# Mutating a minibinder against RraB

The starting design is an 82-residue minibinder modeled against the ribonuclease E inhibitor RraB from Antarcticibacterium.

Target: MKYLNRIVISLFKSLGGNMMEKHPITHWFYFQEKKDLLKFEVHMNQIGFSTMGKDLERKSANDKFLLIVGRVEKLNEDSINFDTEDFIEIAAEYRGEYDGWETQIDN

Starting design: MKKKYKLRLSARTPTREYNEEEAIREFREAGARLIEQLKRNGAPEEEIERIRRILERFIRLLKRARERDPDYGVFLRYTEEE

Predicted complex (target, then binder):
Amino acid sequence: MKYLNRIVISLFKSLGGNMMEKHPITHWFYFQEKKDLLKFEVHMNQIGFSTMGKDLERKSANDKFLLIVGRVEKLNEDSINFDTEDFIEIAAEYRGEYDGWETQIDN
Amino acid sequence: MKKKYKLRLSARTPTREYNEEEAIREFREAGARLIEQLKRNGAPEEEIERIRRILERFIRLLKRARERDPDYGVFLRYTEEE
């Protein structure tokens, strides 16, 4: 995943994204069980992420429950690589799947 | 006031649901909308061509990355703000 993160960050910069400003970065998680999603959400809120979206009706792809959390931070390769590795493990602890991150250009 | 747009860049963990052909199609559609916006805002042709090259280079890099690990993918989406 580190190589993919690098090329996405490179694209962000090439399209005019400001690497020195903070941007909303969201992280996407899928769960088979609603109860696991809700417990995971509490944990992520406690460590500093805000809930940006939920789909508790399984209307997302893969017929799973969706949680989106985020925070405002600089788009930094080392930070993203750390979070990506960490979130794969944390999501698995709650029987969920980490589905990657998203940011915006021109905030 | 100039219209603003949001480009959503996603880096995905491995998933069986990622469709590369569909994602590249969406990426190119978003790139075309970005280029149309730049044209409407008066960007010089040199900048338009630079952006085109950046977008096509990224598609090549994405395909190479996926040859090594086919479960990873990227989405680029365009949303126009008022």

The binder's first strand lies along the target strand spanning Asp99 to Ile105, while its helices and second strand meet the target's N-terminal helix. All structures are computed, and each verdict on binding is a prediction from a modeled interface, not a measurement. Each step mutates the working design, the best so far, and is compared with it.

## Step 1: Leu9Glu, Leu34Glu, Ile51Leu

Binder Leu9 rests on target Val8, Ile51 meets target Leu15, and Leu34 grazes that same leucine. The variant ranks far lower. It cannot be placed reliably, plausibly because two carboxylates now face a hydrophobic surface.

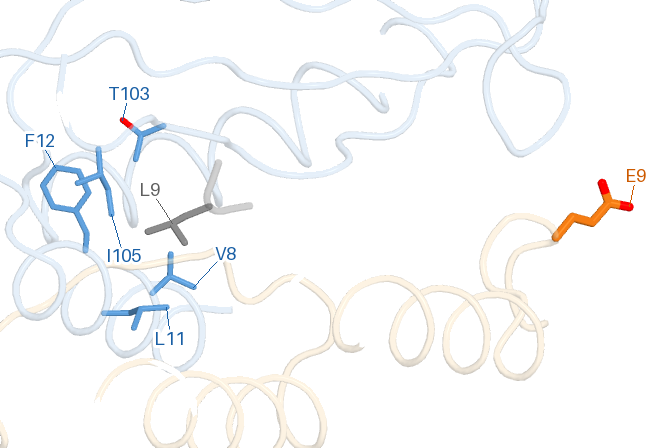
Leu9Glu overlaid on the earlier pose near target Val8, Leu11 and Phe12, with the old side chain gray, the new orange and target residues blue. Throughout, dashed lines are the polar contacts of just the one model drawn; the description keeps to bonds found in a majority of the models.

## Step 2: Lys6Ala, Phe27His

Binder Lys6 contacts target Gln104, and Phe27 contacts target Leu11. The pair is predicted to be harmful. Ala6 still reaches the glutamine, but His27 makes no lasting contact, suggesting a cost from lost nonpolar packing.

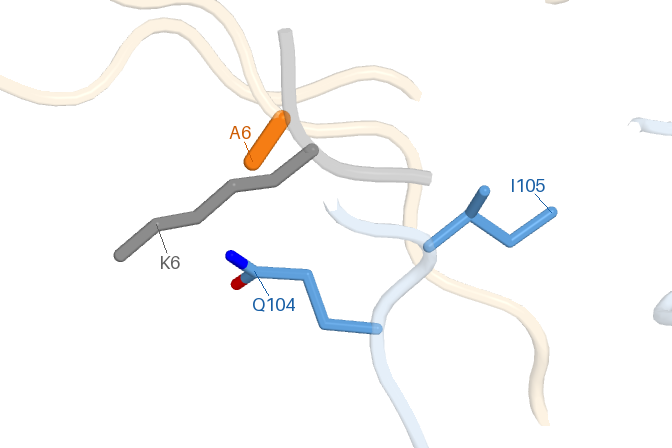
Lys6Ala beside target Gln104 and Ile105.

## Step 3: Ala11Glu, Phe58Leu, Gly73His

Binder Ala11 skims target Met1, Asp99 and Gly100; Phe58 covers target Ile7, Val8 and Leu11; Gly73 brushes target Leu4. These mutations are computed to be highly unfavorable. No dependable pose emerges, and either the added charge or the missing ring could contribute.

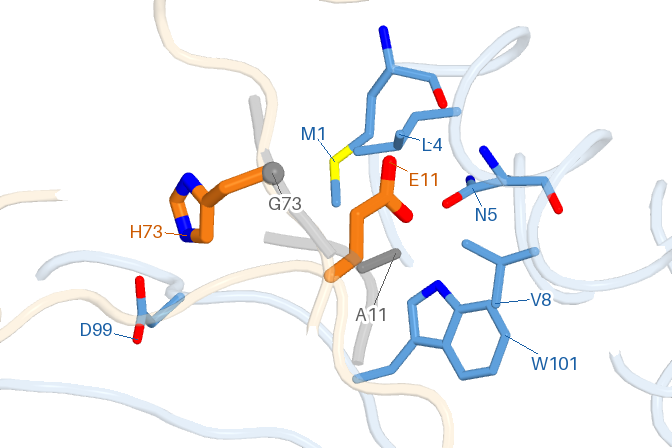
Ala11Glu and Gly73His overlaid on the earlier pose near target Met1, Leu4 and Trp101.

## Step 4: Ala11His, Phe27Met, Phe58Ile

Binder Ala11 lies lightly against target Met1, and both phenylalanines touch target Leu11. This combination ranks lower. His11 engages the methionine, but Met27 loses contact and Ile58 keeps only target Ile7, so thinner coverage of the helix may be responsible.

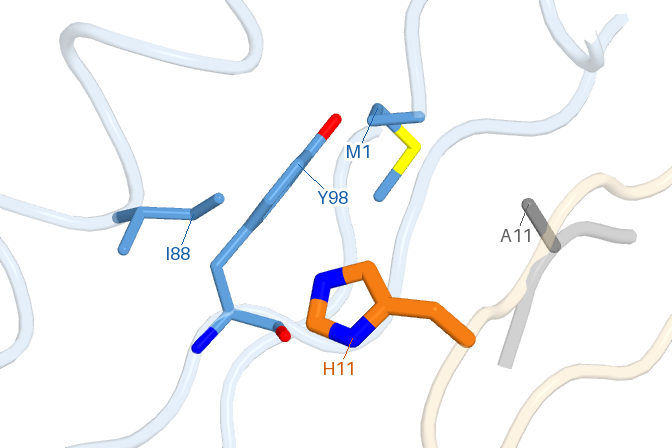
Ala11His near target Met1, Ile88 and Tyr98, with the old binder overlaid on the new pose.

## Step 5: Leu7Gln, Glu17Leu

Binder Leu7 leans on target Ile105, while Glu17 has no regular partner. The pair is predicted to diminish binding sharply. The pose becomes uncertain, perhaps because a polar amide suits the isoleucine poorly.

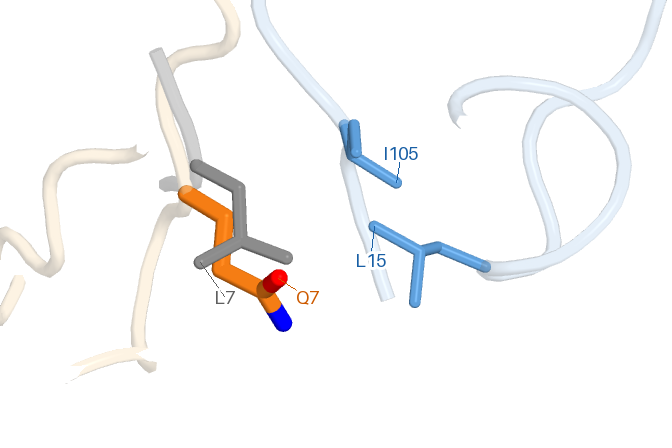
Leu7Gln beside target Leu15 and Ile105.

## Step 6: Phe58Val, Ala65Phe

Binder Phe58 spans target Ile7, Val8 and Leu11, and Ala65 sits against target Tyr3. The design ranks much lower. With no trustworthy pose, one can only infer a gap at position 58 or crowding at 65.

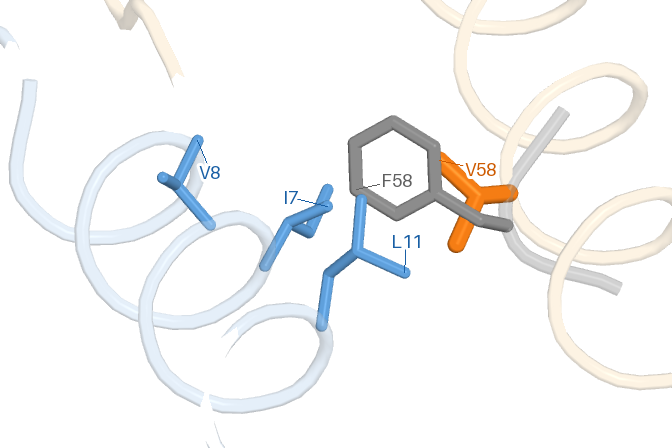
Phe58Val beside target Ile7, Val8 and Leu11.

## Step 7: Ala11Gly, Ala65Arg

Binder Ala11 just reaches target Met1, and Ala65 adjoins target Tyr3. These mutations are predicted to be very harmful. The binder has no clear placement; glycine may loosen the strand, and arginine may be too bulky.

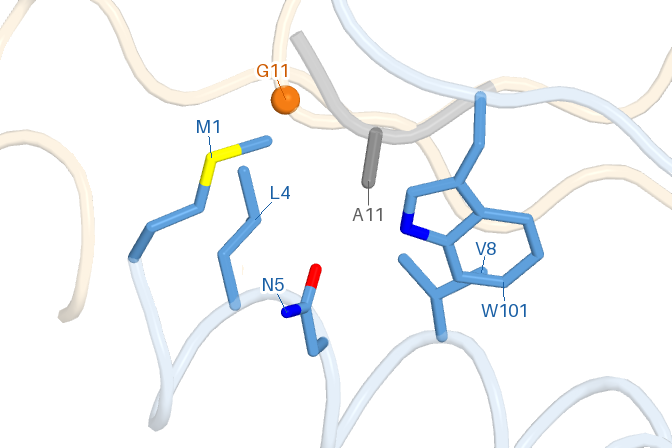
Ala11Gly overlaid on the earlier pose near target Met1, Leu4 and Val8.

## Step 8: Ala11Val, Asp69Glu, Tyr72Trp

Binder Ala11 makes only glancing contacts, Asp69 has no steady partner, and Tyr72 touches target Met1 and Leu4. The trio is predicted to boost binding greatly and becomes the working design.

Val11 nestles among target Met1, Leu4, Val8 and Trp101, forming a backbone hydrogen bond with the tryptophan. Glu69 hydrogen-bonds to the backbone of target Met1, and Trp72 extends to target Tyr98, Asp99 and Gly100. Together they probably fill the space between the target's helix and strand better, though their individual shares are unknown.

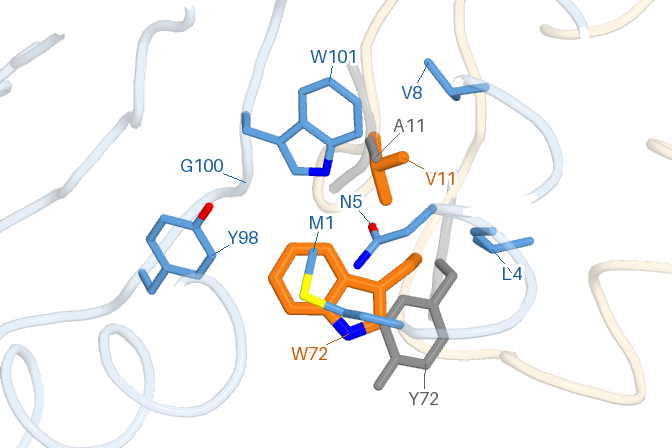
Ala11Val and Tyr72Trp among target Met1, Leu4, Val8, Tyr98 and Trp101.

## Step 9: Thr13Trp, Glu69Ile, Val74Arg

Binder Thr13 hydrogen-bonds to target Asp99, Glu69 holds the backbone of target Met1, and Val74 touches target Leu4, Ile7 and Val8. The variant is computed to be strongly unfavorable. Its pose is unresolved, possibly because polar links are removed while a charge enters a nonpolar patch.

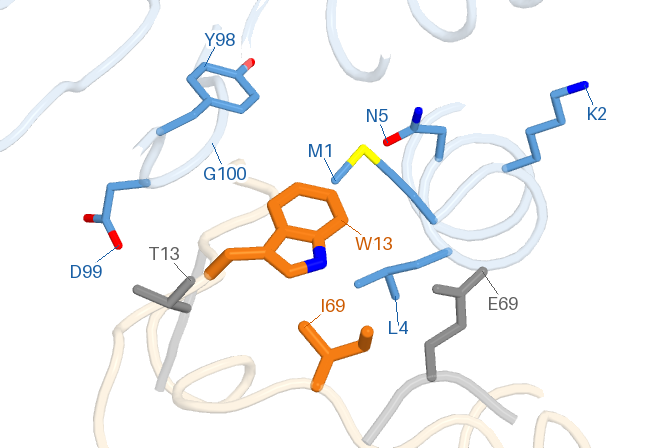
Thr13Trp and Glu69Ile near target Met1, Leu4 and Asp99.

## Step 10: Arg8Tyr, Val74Ala

Binder Arg8 lies against target Glu102, and Val74 against target Leu4, Ile7 and Val8. The pair is predicted to be harmless, with no clear gain, and is not kept. Tyr8 adds target Gln104 while Ala74 nearly loses touch, so the effects may cancel.

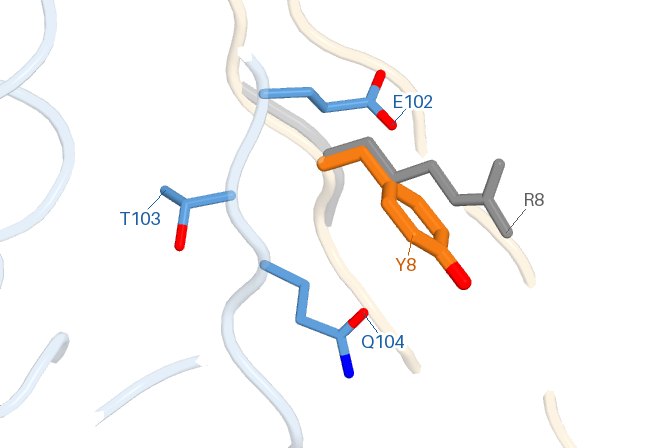
Arg8Tyr beside target Glu102, Thr103 and Gln104.

## Step 11: Leu34Gln, Leu55Ile, Glu69Lys

Binder Leu34 and Leu55 brush target Leu15, and Glu69 contacts target Met1 and Leu4. The result ranks far lower. Gln34 hydrogen-bonds to target Asn107, but Ile55 and Lys69 find no stable partners. Lysine probably cannot replace an acid at the start of the target's helix, where backbone NH groups favor acceptors.

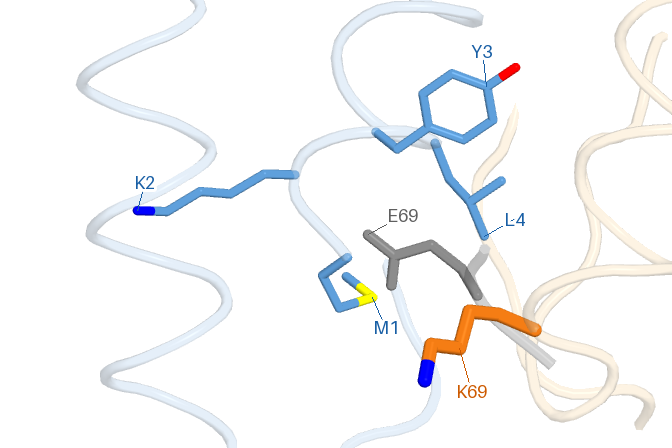
Glu69Lys near target Met1, Lys2, Tyr3 and Leu4.

## Step 12: Lys4Ile, Phe58Tyr, Glu69Leu

Binder Lys4 touches target Asn107, Phe58 covers target Ile7, Ser10 and Leu11, and Glu69 bonds to target Met1. The set is predicted to diminish binding substantially. Tyr58 adds hydrogen bonds, but Ile4 disengages and binder Tyr5 loses its backbone link to target Asn107. Leu69 keeps only target Leu4, again suggesting that the glutamate's hydrogen bond matters.

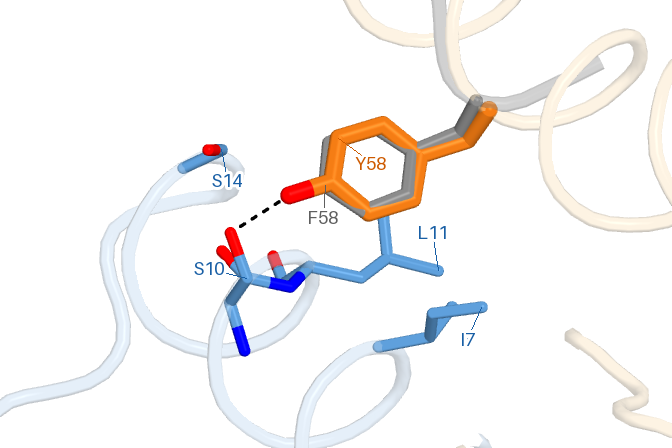
Phe58Tyr beside target Ile7, Ser10 and Leu11.

## Step 13: Phe58His, Arg68Ile

Binder Phe58 sits over target Ile7, Ser10 and Leu11, and Arg68 meets target Tyr3. The variant ranks about level and is set aside. Ile68 retains the tyrosine contact. His58 gives up the isoleucine but hydrogen-bonds to the serine and the leucine's backbone, which may compensate.

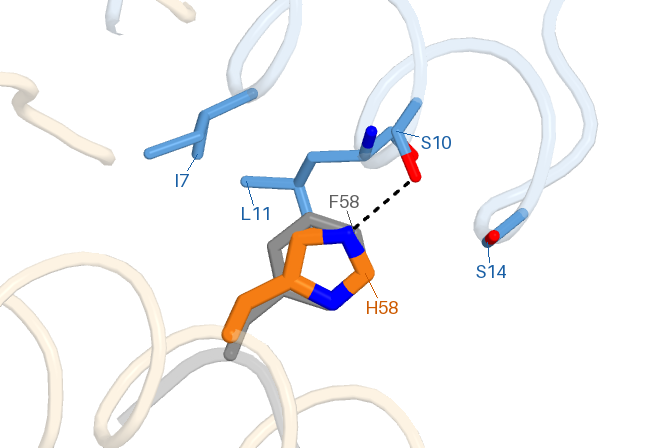
Phe58His beside target Ile7, Ser10 and Leu11.

## Step 14: Phe58His, Glu67Asp

Binder Phe58 starts with those same contacts, and Glu67 has no consistent ones. The pair is computed to be neutral, leaving the working design unchanged. His58 repeats its hydrogen bonds while Asp67 stays unengaged, supporting histidine as a tolerated alternative.

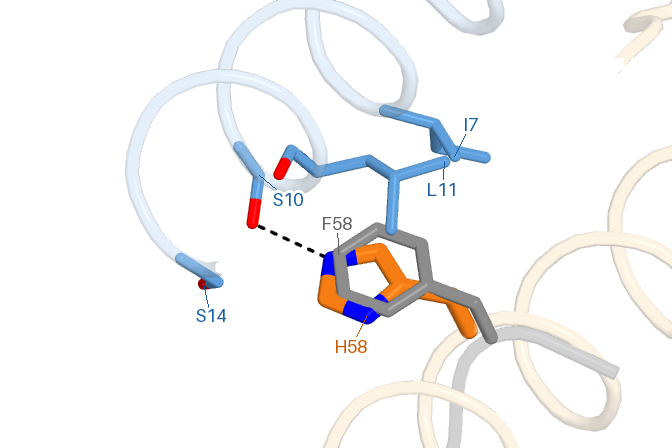
Phe58His near target Ser10, Leu11 and Ser14.

## Step 15: Arg8Thr, Tyr78Val

Binder Arg8 contacts target Glu102, while Tyr78 has no persistent target contact. The pair is predicted to be helpful and is carried forward. Thr8 keeps the glutamate contact and hydrogen-bonds to target Gln104; Val78 remains off the interface. Both β-branched residues suit strands, so better strand support is also possible.

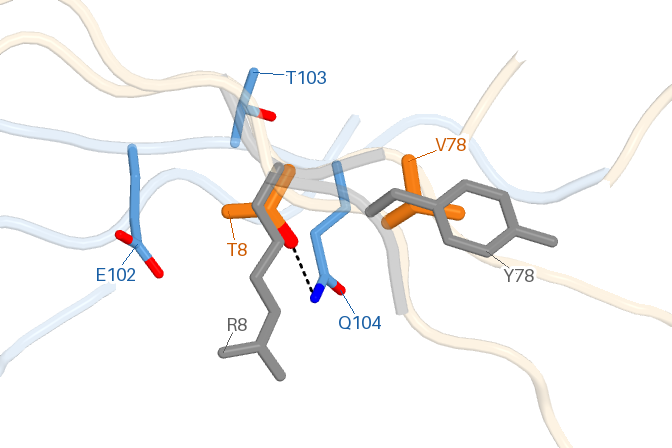
Arg8Thr and Tyr78Val, with target Glu102, Thr103 and Gln104.

## Step 16: Leu9Phe, Thr13Arg, Gly73Ile

Binder Leu9 touches target Leu11 and Phe12 and pairs with the backbone of target Thr103. Thr13 bonds to target Asp99, and Gly73 has no steady contact. The variant ranks lower. Phe9 extends to target Leu15 and Ile105, Arg13 forms a salt bridge with target Glu97, and Ile73 grazes target Leu4. Binder Thr8 loses its hydrogen bond, but the contacts do not clearly explain the decline.

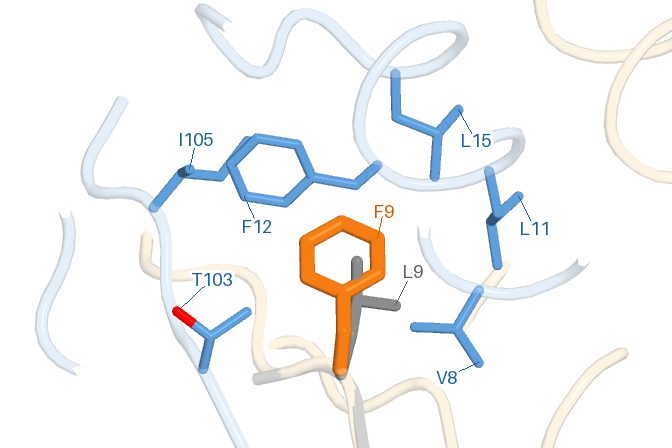
Leu9Phe among target Leu11, Phe12, Leu15 and Ile105.

## Step 17: Leu9Phe, Ser10Ala, Thr13Arg

Binder Leu9 again starts against target Leu11 and Phe12, Ser10 against target Glu102, and Thr13 against target Asp99. This set is computed to be favorable and is adopted. Phe9 and Arg13 make much the same gains as before, Arg13 adds a backbone bond to target Asp99, and Ala10 keeps the glutamate contact. The reversal from step 16 presumably reflects retaining Gly73, introducing Ala10, or both.

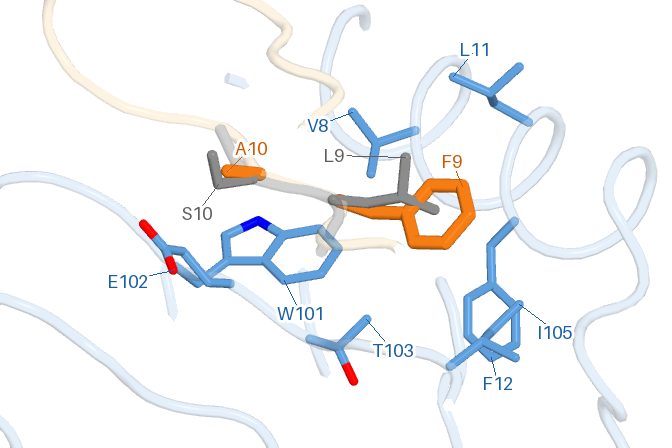
Leu9Phe and Ser10Ala near target Leu11, Phe12, Glu102 and Ile105.

## The final design

The best design combines steps 8, 15 and 17. It ranks far higher than the start, with a confidently predicted interface.

Final sequence: MKKKYKLTFAVRRPTREYNEEEAIREFREAGARLIEQLKRNGAPEEEIERIRRILERFIRLLKRAREREPDWGVFLRVTEEE

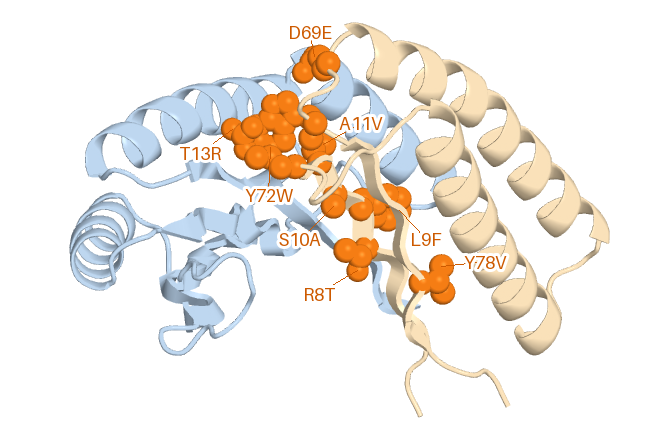
The final complex, with the target pale blue, the binder pale orange and mutated side chains as orange spheres.

## What this target wants

The predictions favor a binder strand whose residues 5, 7, 9, 11 and 13 pair through the backbone with target Asn107, Ile105, Thr103, Trp101 and Asp99. The best design has nonpolar side chains at 7 and 9, valine at 11 and threonine at 8, with Arg12 and Arg13 facing the acidic target residues Glu97, Asp99 and Glu102.

Against the target's helix, the models favor binder Phe27, phenylalanine or histidine at 58, a small residue at 65, and Glu69 and Trp72 near the N-terminus. Binder Leu34 and Ile51 help cover target Leu15.

The mutations to avoid, according to these predictions, put charges on the nonpolar face, aliphatic residues at 58, bulk at 65 or 73, or a side chain unable to accept hydrogen bonds at 69. Every mutation was tested alongside others, so these single-position preferences remain inferences.